# Reshaping a helical minibinder against FliW

The starting design was a helical minibinder of 83 residues, with its first helix laid across the flagellar assembly factor FliW from Bacilli. Every structure and outcome here was computed, with designs judged at their predicted binding interface, and none was measured.

Target sequence: MLVKTKYFDEMEIDERKIITFGSGLPGFLEERQFIVLDIPGNNLLQILQSIHTPSLAFFVTNPHYFYDDYEFSLDEHIVESLEIIDEKDVVILSIMTMKEPFHLSTINLQAPLIINSNKKYGKQFILNDEKYSMKATISFPTTEKRGE

Starting binder: SNMKAQLYFIALLFLAMVVIEFIKENKMSEEHKKKLKEIYAEAQKLMSKLMNGEELSEEEEKRIDELEEEFRKVKEKVKEEAQ

Computed backbone of the complex, before any changes:
Amino acid sequence: MLVKTKYFDEMEIDERKIITFGSGLPGFLEERQFIVLDIPGNNLLQILQSIHTPSLAFFVTNPHYFYDDYEFSLDEHIVESLEIIDEKDVVILSIMTMKEPFHLSTINLQAPLIINSNKKYGKQFILNDEKYSMKATISFPTTEKRGE
Amino acid sequence: SNMKAQLYFIALLFLAMVVIEFIKENKMSEEHKKKLKEIYAEAQKLMSKLMNGEELSEEEEKRIDELEEEFRKVKEKVKEEAQ
Repeated sequence: MLVKTKYFDEMEIDERKIITFGSGLPGFLEERQFIVLDIPGNNLLQILQSIHTPSLAFFVTNPHYFYDDYEFSLDEHIVESLEIIDEKDVVILSIMTMKEPFHLSTINLQAPLIINSNKKYGKQFILNDEKYSMKATISFPTTEKRGE
Repeated sequence: SNMKAQLYFIALLFLAMVVIEFIKENKMSEEHKKKLKEIYAEAQKLMSKLMNGEELSEEEEKRIDELEEEFRKVKEKVKEEAQ
């Protein structure tokens, strides 16, 4: 099917890759169908694109790229609602808040996206652990800011 | 390293995107528009180097910060002139 995208114009997509967020996303409760798009030349970030609203897309990342110790338990309710049978089918993505300048950009570690990659169901889940920030940094440890 | 290059690529990509969006959403002088298009073109050139597997020099890395600052200054001037 053809999908109008925010950043890549019109793209041919495989309908089997569409992820259904049955409860939508926070702030976008009527937006339920999304696809994960690759960014050419980049393996750290992807685009979560609305199928129906071309202007609605989010930068997402695997939080483990930036926070190696990032982990949490899934509630039985979430496991059941997403029909997760095998842990290997679970994909975790974190939404980024992109800012200008880029160093001010943040990762929402408090509210990951939980995706059943086999069933193509997704849900944003709010963690109860205070150590996970909604606005975690993506600093470059060897940059000039280390020297302040 | 590969992770540092990937992060620079994203920074440049986002800069290019917000520059184009700003041009589309704001009325401005041809002088300001030309400056924004130059920022966009330079960001694309640096992205092209990274896509070809090249590393950026320290001067090129500093240039990313400078492009972001140049954009910020143009945005402020355009908004001031619109008031």

Near the beginning of that helix, binder M3 and L7 rested on target L44 and F66, while Q6 hydrogen-bonded to target N42 and N43. In the middle, binder I10 and A11 met target F102, and F14 lay along target M98 to E100. Farther on, binder M17 reached target Y7 and F59. The third helix added polar contacts, from binder E68 to the backbone of target F102 and from binder K75 to target E100.

Each step mutated the baseline, the best design up to that point, and was compared with it.

## The polar edge and the front of the first helix

The first step was E68K, and predicted affinity was far lower. Binder E68 had rested on target P101 and hydrogen-bonded to the backbone of F102. With lysine, the complex could not be modelled reliably. A carboxylate can accept a hydrogen bond from a backbone amide and lysine cannot, which may explain the loss.

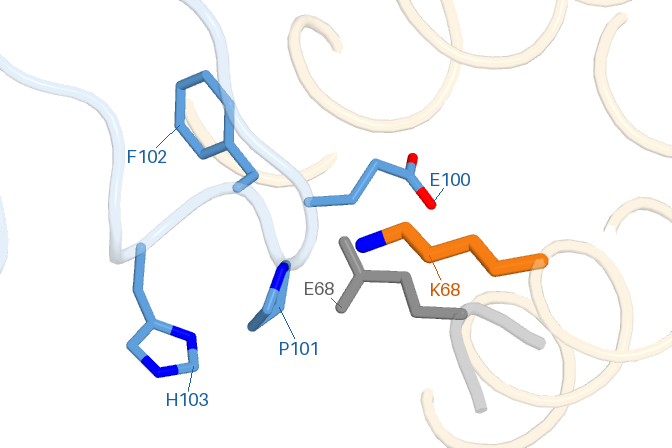
E68K near target E100, P101 and F102, with the old side chain in gray, the new one in orange and target residues in blue. In every panel, a dashed line is a polar contact in that particular model; the description keeps to bonds found in a majority of the models.

Next came L7F, which ranked lower. The ring kept the leucine's contacts with target L44, F66 and F140 and added F102 and I138. However, binder M3 lost target F66, and binder Y8 lost target F140. The extra bulk probably came at its neighbors' expense.

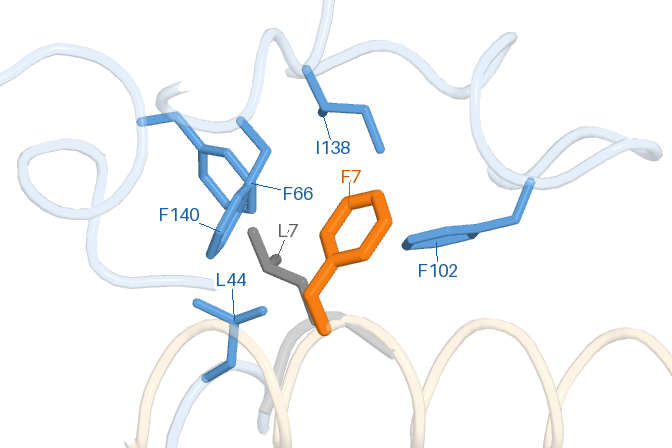
L7F among target L44, F66, F102, I138 and F140.

F9Y left predicted affinity about unchanged. Binder F9 had only grazed target I39, P40 and N42, whereas tyrosine lay against N42 and hydrogen-bonded to the backbone of P40. Binder M3 and F14 each gave up some packing, perhaps cancelling the gain, and the mutation was not kept.

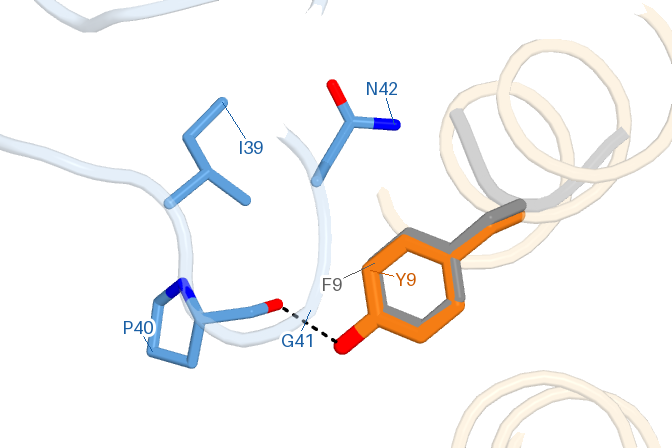
F9Y beside target I39, P40, G41 and N42.

The following step combined K4N, I10H and F71V, and its predicted effect was strongly negative. Binder K4 had scarcely reached target T142, F71 had leaned on target E100, and I10 had nestled against target N42, L45 and F102. No dependable pose emerged. A polar histidine in that largely greasy site was a plausible cause, though it was never tested alone.

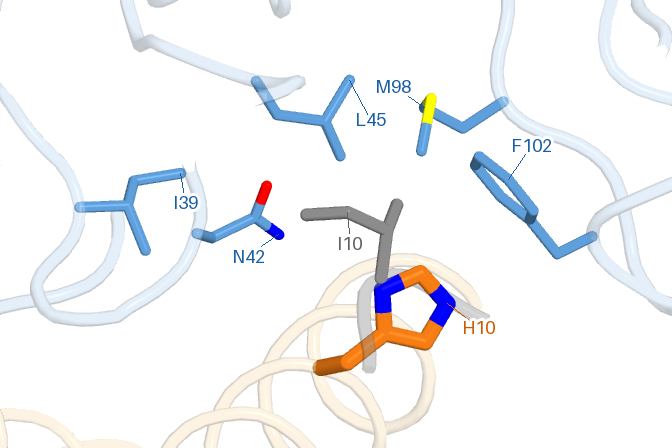
I10H with target I39, N42, L45, M98 and F102.

M3V, Q6K and F9I together ranked far lower. The placement of the binder became uncertain, so the new contacts could not be read. The set shortened the side chain covering target L44, Y65 and F66, replaced the glutamine bonded to target N42 and N43, and removed a peripheral ring. The blame could not be apportioned.

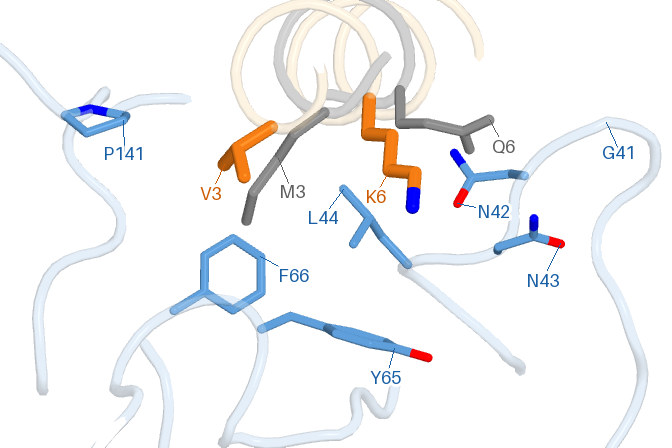
Q6K and M3V near target N42, N43, L44, Y65 and F66.

F9G, A11D and M17E were predicted to be very harmful as a group, and gave no trustworthy complex. Binder A11 had faced target F102, and M17 had touched target Y7 and F59, so acids now stood where nonpolar side chains had met aromatic rings. Glycine also tends to destabilize helices. Any of these could have contributed.

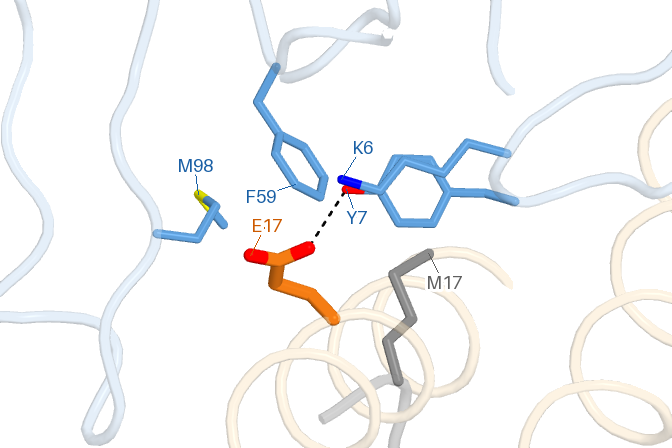
M17E near target K6, Y7, F59 and M98.

With Q6M alone, predicted affinity was lower. The glutamine had packed against target N42 and L44 and hydrogen-bonded to N42 and the backbone of N43. Methionine has similar length but no side-chain amide, and the pose became uncertain. This suggested that the target loop needed a polar partner here.

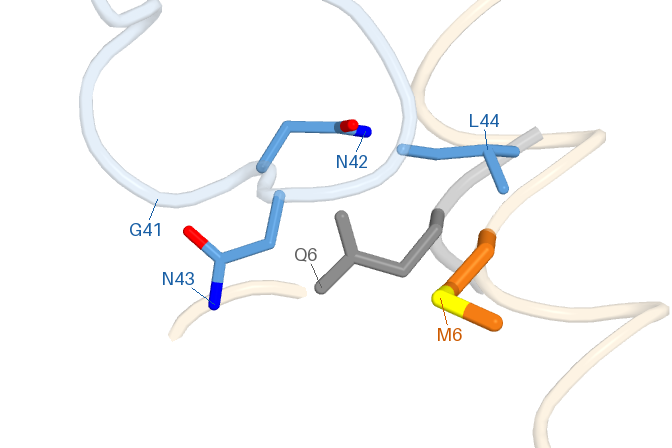
Q6M beside target G41, N42, N43 and L44.

The pair L7I and M17W was predicted to be harmless, with no real gain. Isoleucine retained the leucine's partners and added target F102. Tryptophan stayed on target Y7 but exchanged F59 for target K6. Both sites remained hydrophobic, which may explain the tolerance. Neither mutation was retained.

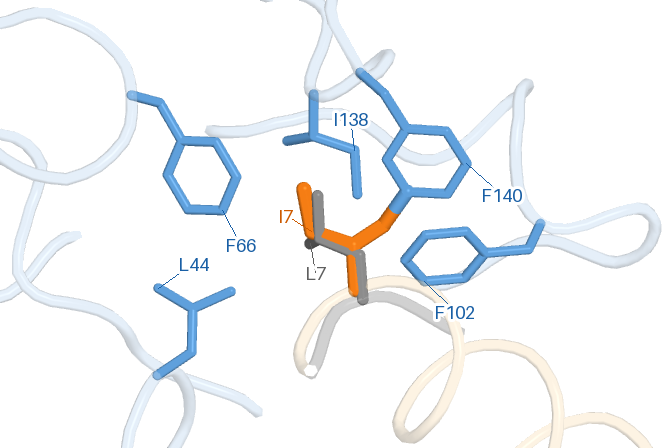
L7I among target L44, F66, F102, I138 and F140.

For M3V, F9M and E68N, the predicted effect was negative. Binder V3 met target P141 in place of L44, Y65 and F66, and M9 touched target G41. Binder N68 stayed against target P101 but lost the hydrogen bond to F102. The lost packing and the lost bond were both reasonable suspects. The starting design remained the baseline.

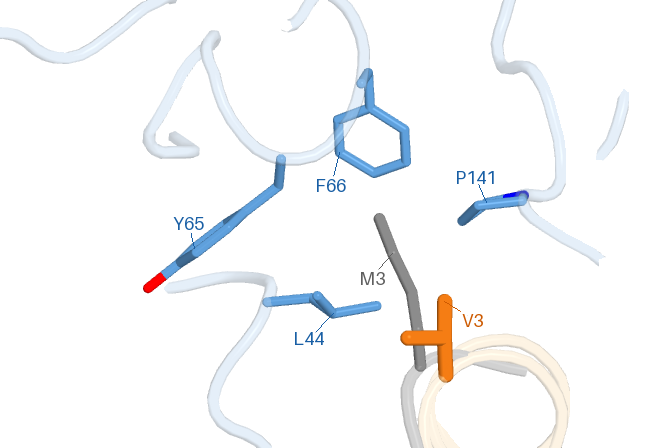
M3V with target L44, Y65, F66 and P141.

## The central pocket and its flanks

I10M and F14Y came next, and predicted affinity was higher. Methionine kept target L45 and F102, left N42, and reached L44 and M96. Tyrosine preserved the ring's contacts along target M98 to E100, added F59, and hydrogen-bonded to the backbone of M98. A flexible chain may have filled the pocket better while the hydroxyl satisfied a backbone group, but their contributions were not separated. Both entered the baseline.

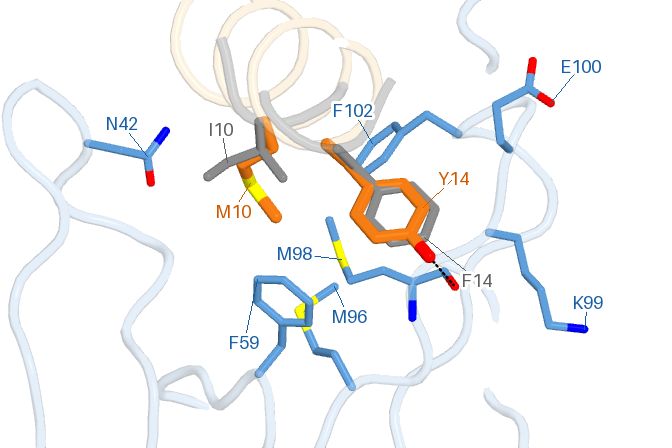
I10M and F14Y with target F59, M96, M98, K99, E100 and F102.

A11I with Y14M then ranked far lower, and no reliable pose was found. Binder A11 had sat against target F102, where a branched side chain may not have had room. Methionine at position 14 meanwhile removed both the ring and the hydroxyl that had engaged target M98. Either could have upset the fit.

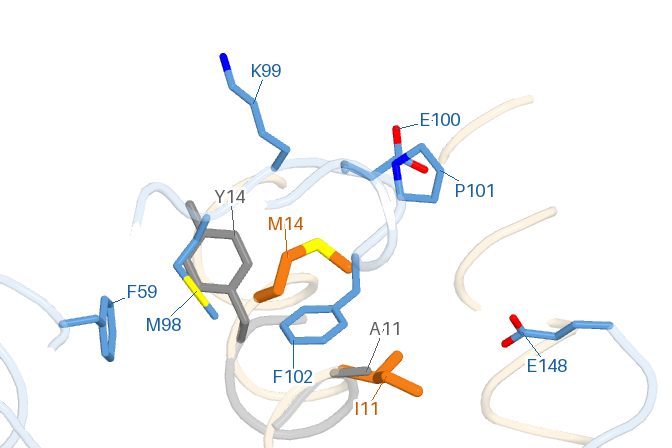
Y14M and A11I near target F59, M98, K99, E100 and F102.

The predicted effect of M3F with V74T was positive. In the baseline, binder M3 touched target L44 and F66, and phenylalanine also covered Y65, bringing a ring against an aromatic patch. Position 74 made no lasting target contact with either side chain. That made F3 the likelier contributor, although an indirect effect of T74 remained possible. Both were carried forward.

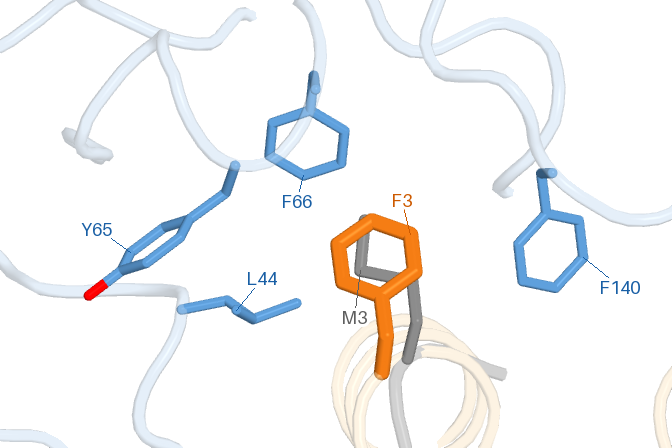
M3F against target L44, Y65, F66 and F140.

After K75H, predicted affinity was much lower. Binder K75 had formed a salt bridge with target E100, while histidine, shorter and usually uncharged, made no stable contact. Binder Y14 and V18 lost E100 too, and new packing by L7 and M10 did not compensate. The lysine apparently helped hold that target loop against the binder.

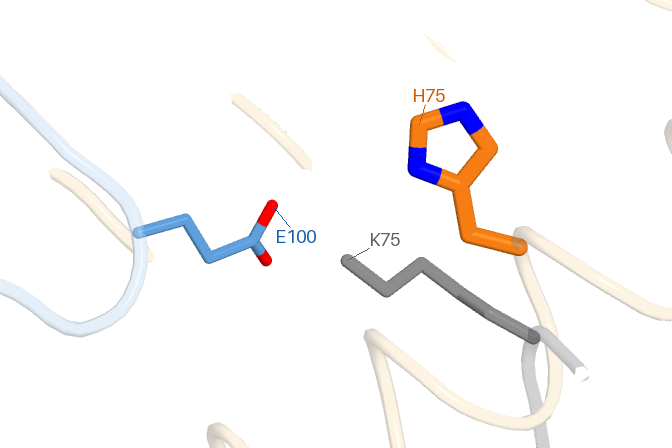
K75H near target E100.

## The far end of the first helix and the surrounding surface

I20A ranked about level with the baseline. Neither isoleucine nor alanine at this binder position held a contact with the target, so trimming it seemed to matter little to the interface. The baseline kept its isoleucine.

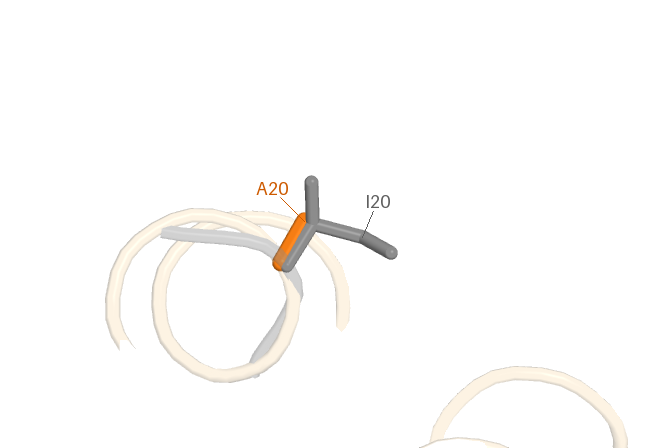
I20A, with no target residue close enough to be drawn.

M17I was predicted to be helpful. Methionine had touched target Y7 and F59, while isoleucine touched only Y7, and binder L7 lost target L44. These contacts did not explain the gain. A compact, less flexible side chain may have suited the site, but that was only a guess. I17 joined the baseline.

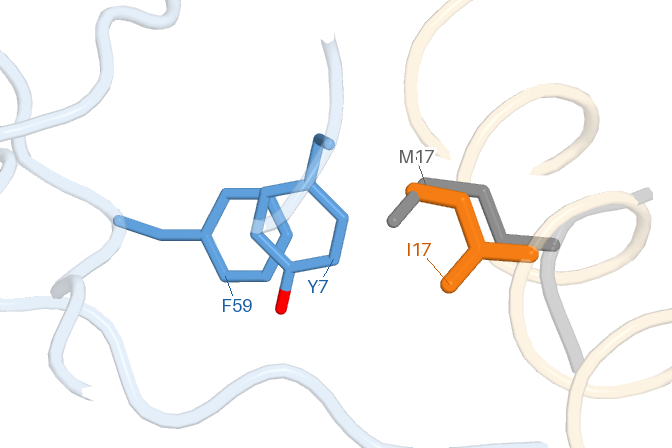
M17I beside target Y7 and F59.

Back in the central pocket, M10F ranked far lower. The ring kept target L45 and F102 but traded L44 and M96 for I39, F59 and M98. Binder Y14 lost target K99 and its hydrogen bond to M98, and binder L13 lost target I39. A rigid ring seemed to crowd its neighbors in a space that had accommodated isoleucine and methionine.

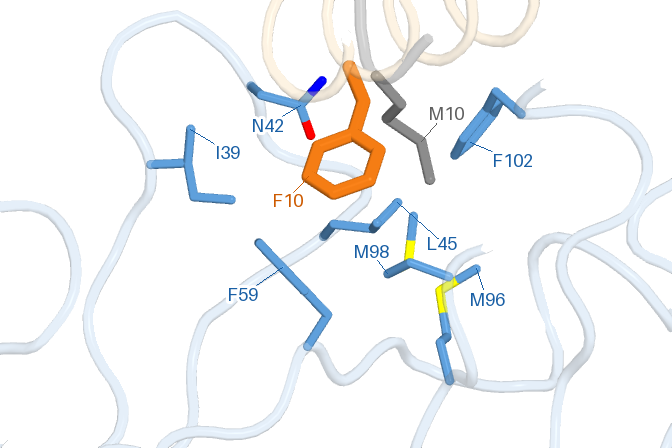
M10F among target I39, L45, F59, M96, M98 and F102.

With L13F, S48D and M51A, predicted affinity was higher. Binder L13 had touched target I39, and phenylalanine extended to target F8 and F59 as well. In the second helix, position 48 stayed clear of the target, and A51 gave up most of the methionine's contact with target P40 and G41. The new aromatic packing was a plausible source of the gain, though it was not isolated. Binder Y14 lost its hydrogen bond here too, so that bond was evidently dispensable. All three mutations were kept.

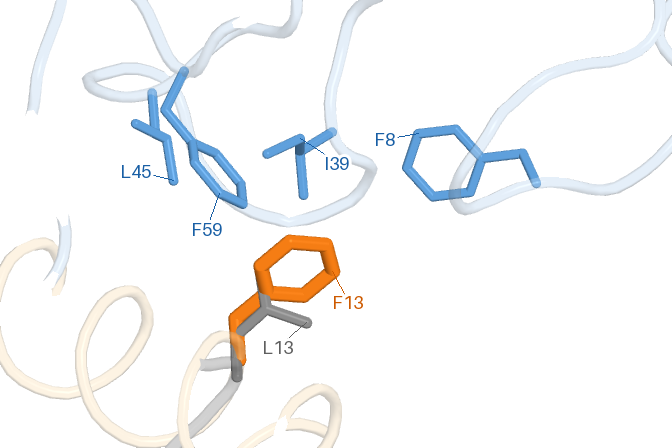
L13F with target F8, I39, L45 and F59.

E66Q with F71I had an essentially neutral predicted effect. Binder position 66 stayed off the target, and position 71 only brushed target E100 with either side chain. Small packing gains by binder L7 and Y14 came with a loss by F9, and the baseline stood.

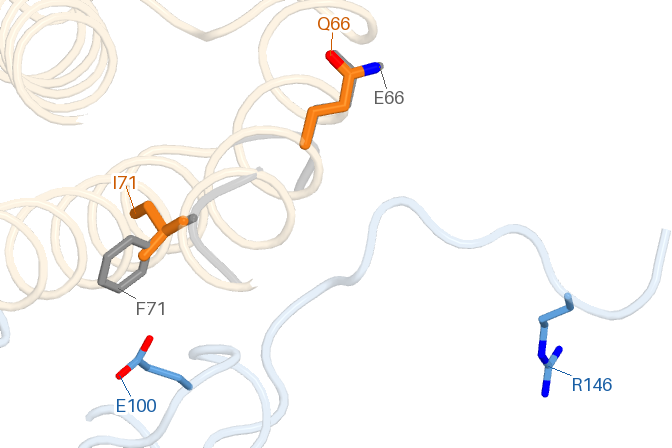
F71I and E66Q near target E100 and R146.

## The whole interface

The best design carried M3F, I10M, L13F, F14Y, M17I, S48D, M51A and V74T. It ranked far higher than the starting design, and its interface was predicted with confidence.

Final binder: SNFKAQLYFMALFYLAIVVIEFIKENKMSEEHKKKLKEIYAEAQKLMDKLANGEELSEEEEKRIDELEEEFRKTKEKVKEEAQ

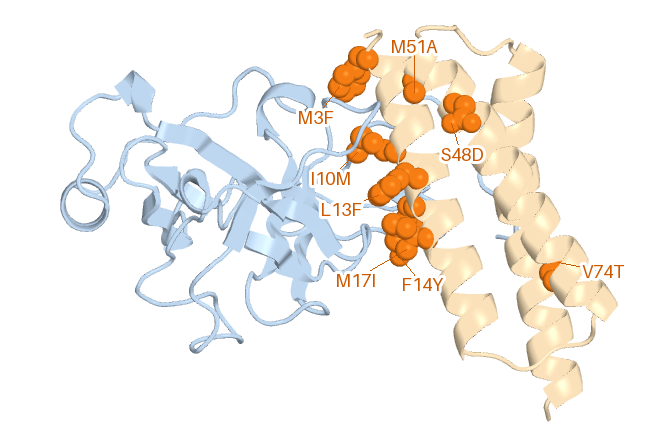
The final complex, with the target in pale blue, the binder in pale orange and the side chains that differ from the start as orange spheres.

The predictions favored a hydrophobic stripe along the binder's first helix, with each side chain sized to its site. Aromatic rings suited binder position 3, against target L44, Y65 and F66; position 13, against target F8, I39 and F59; and position 14, along target M98 and K99. Flexible methionine suited position 10, beside target L45, M96 and F102. These choices all arrived in combinations, so their individual value remained uncertain. Leucine or isoleucine fitted binder position 7, alanine remained at 11, and isoleucine was favored at 17, against target Y7.

Around that stripe, the predictions favored keeping polar anchors: binder Q6 for target N42 and N43, binder E68 for the backbone of target F102, and binder K75 for target E100. They argued against removing those anchors or placing phenylalanine at binder position 7 or 10. More tentatively, they argued against shrinking position 3, enlarging position 11, or putting polar or charged groups at 10, 11 and 17. Extra contacts alone were a poor guide, and a larger side chain was disfavored where it appeared to displace its neighbors.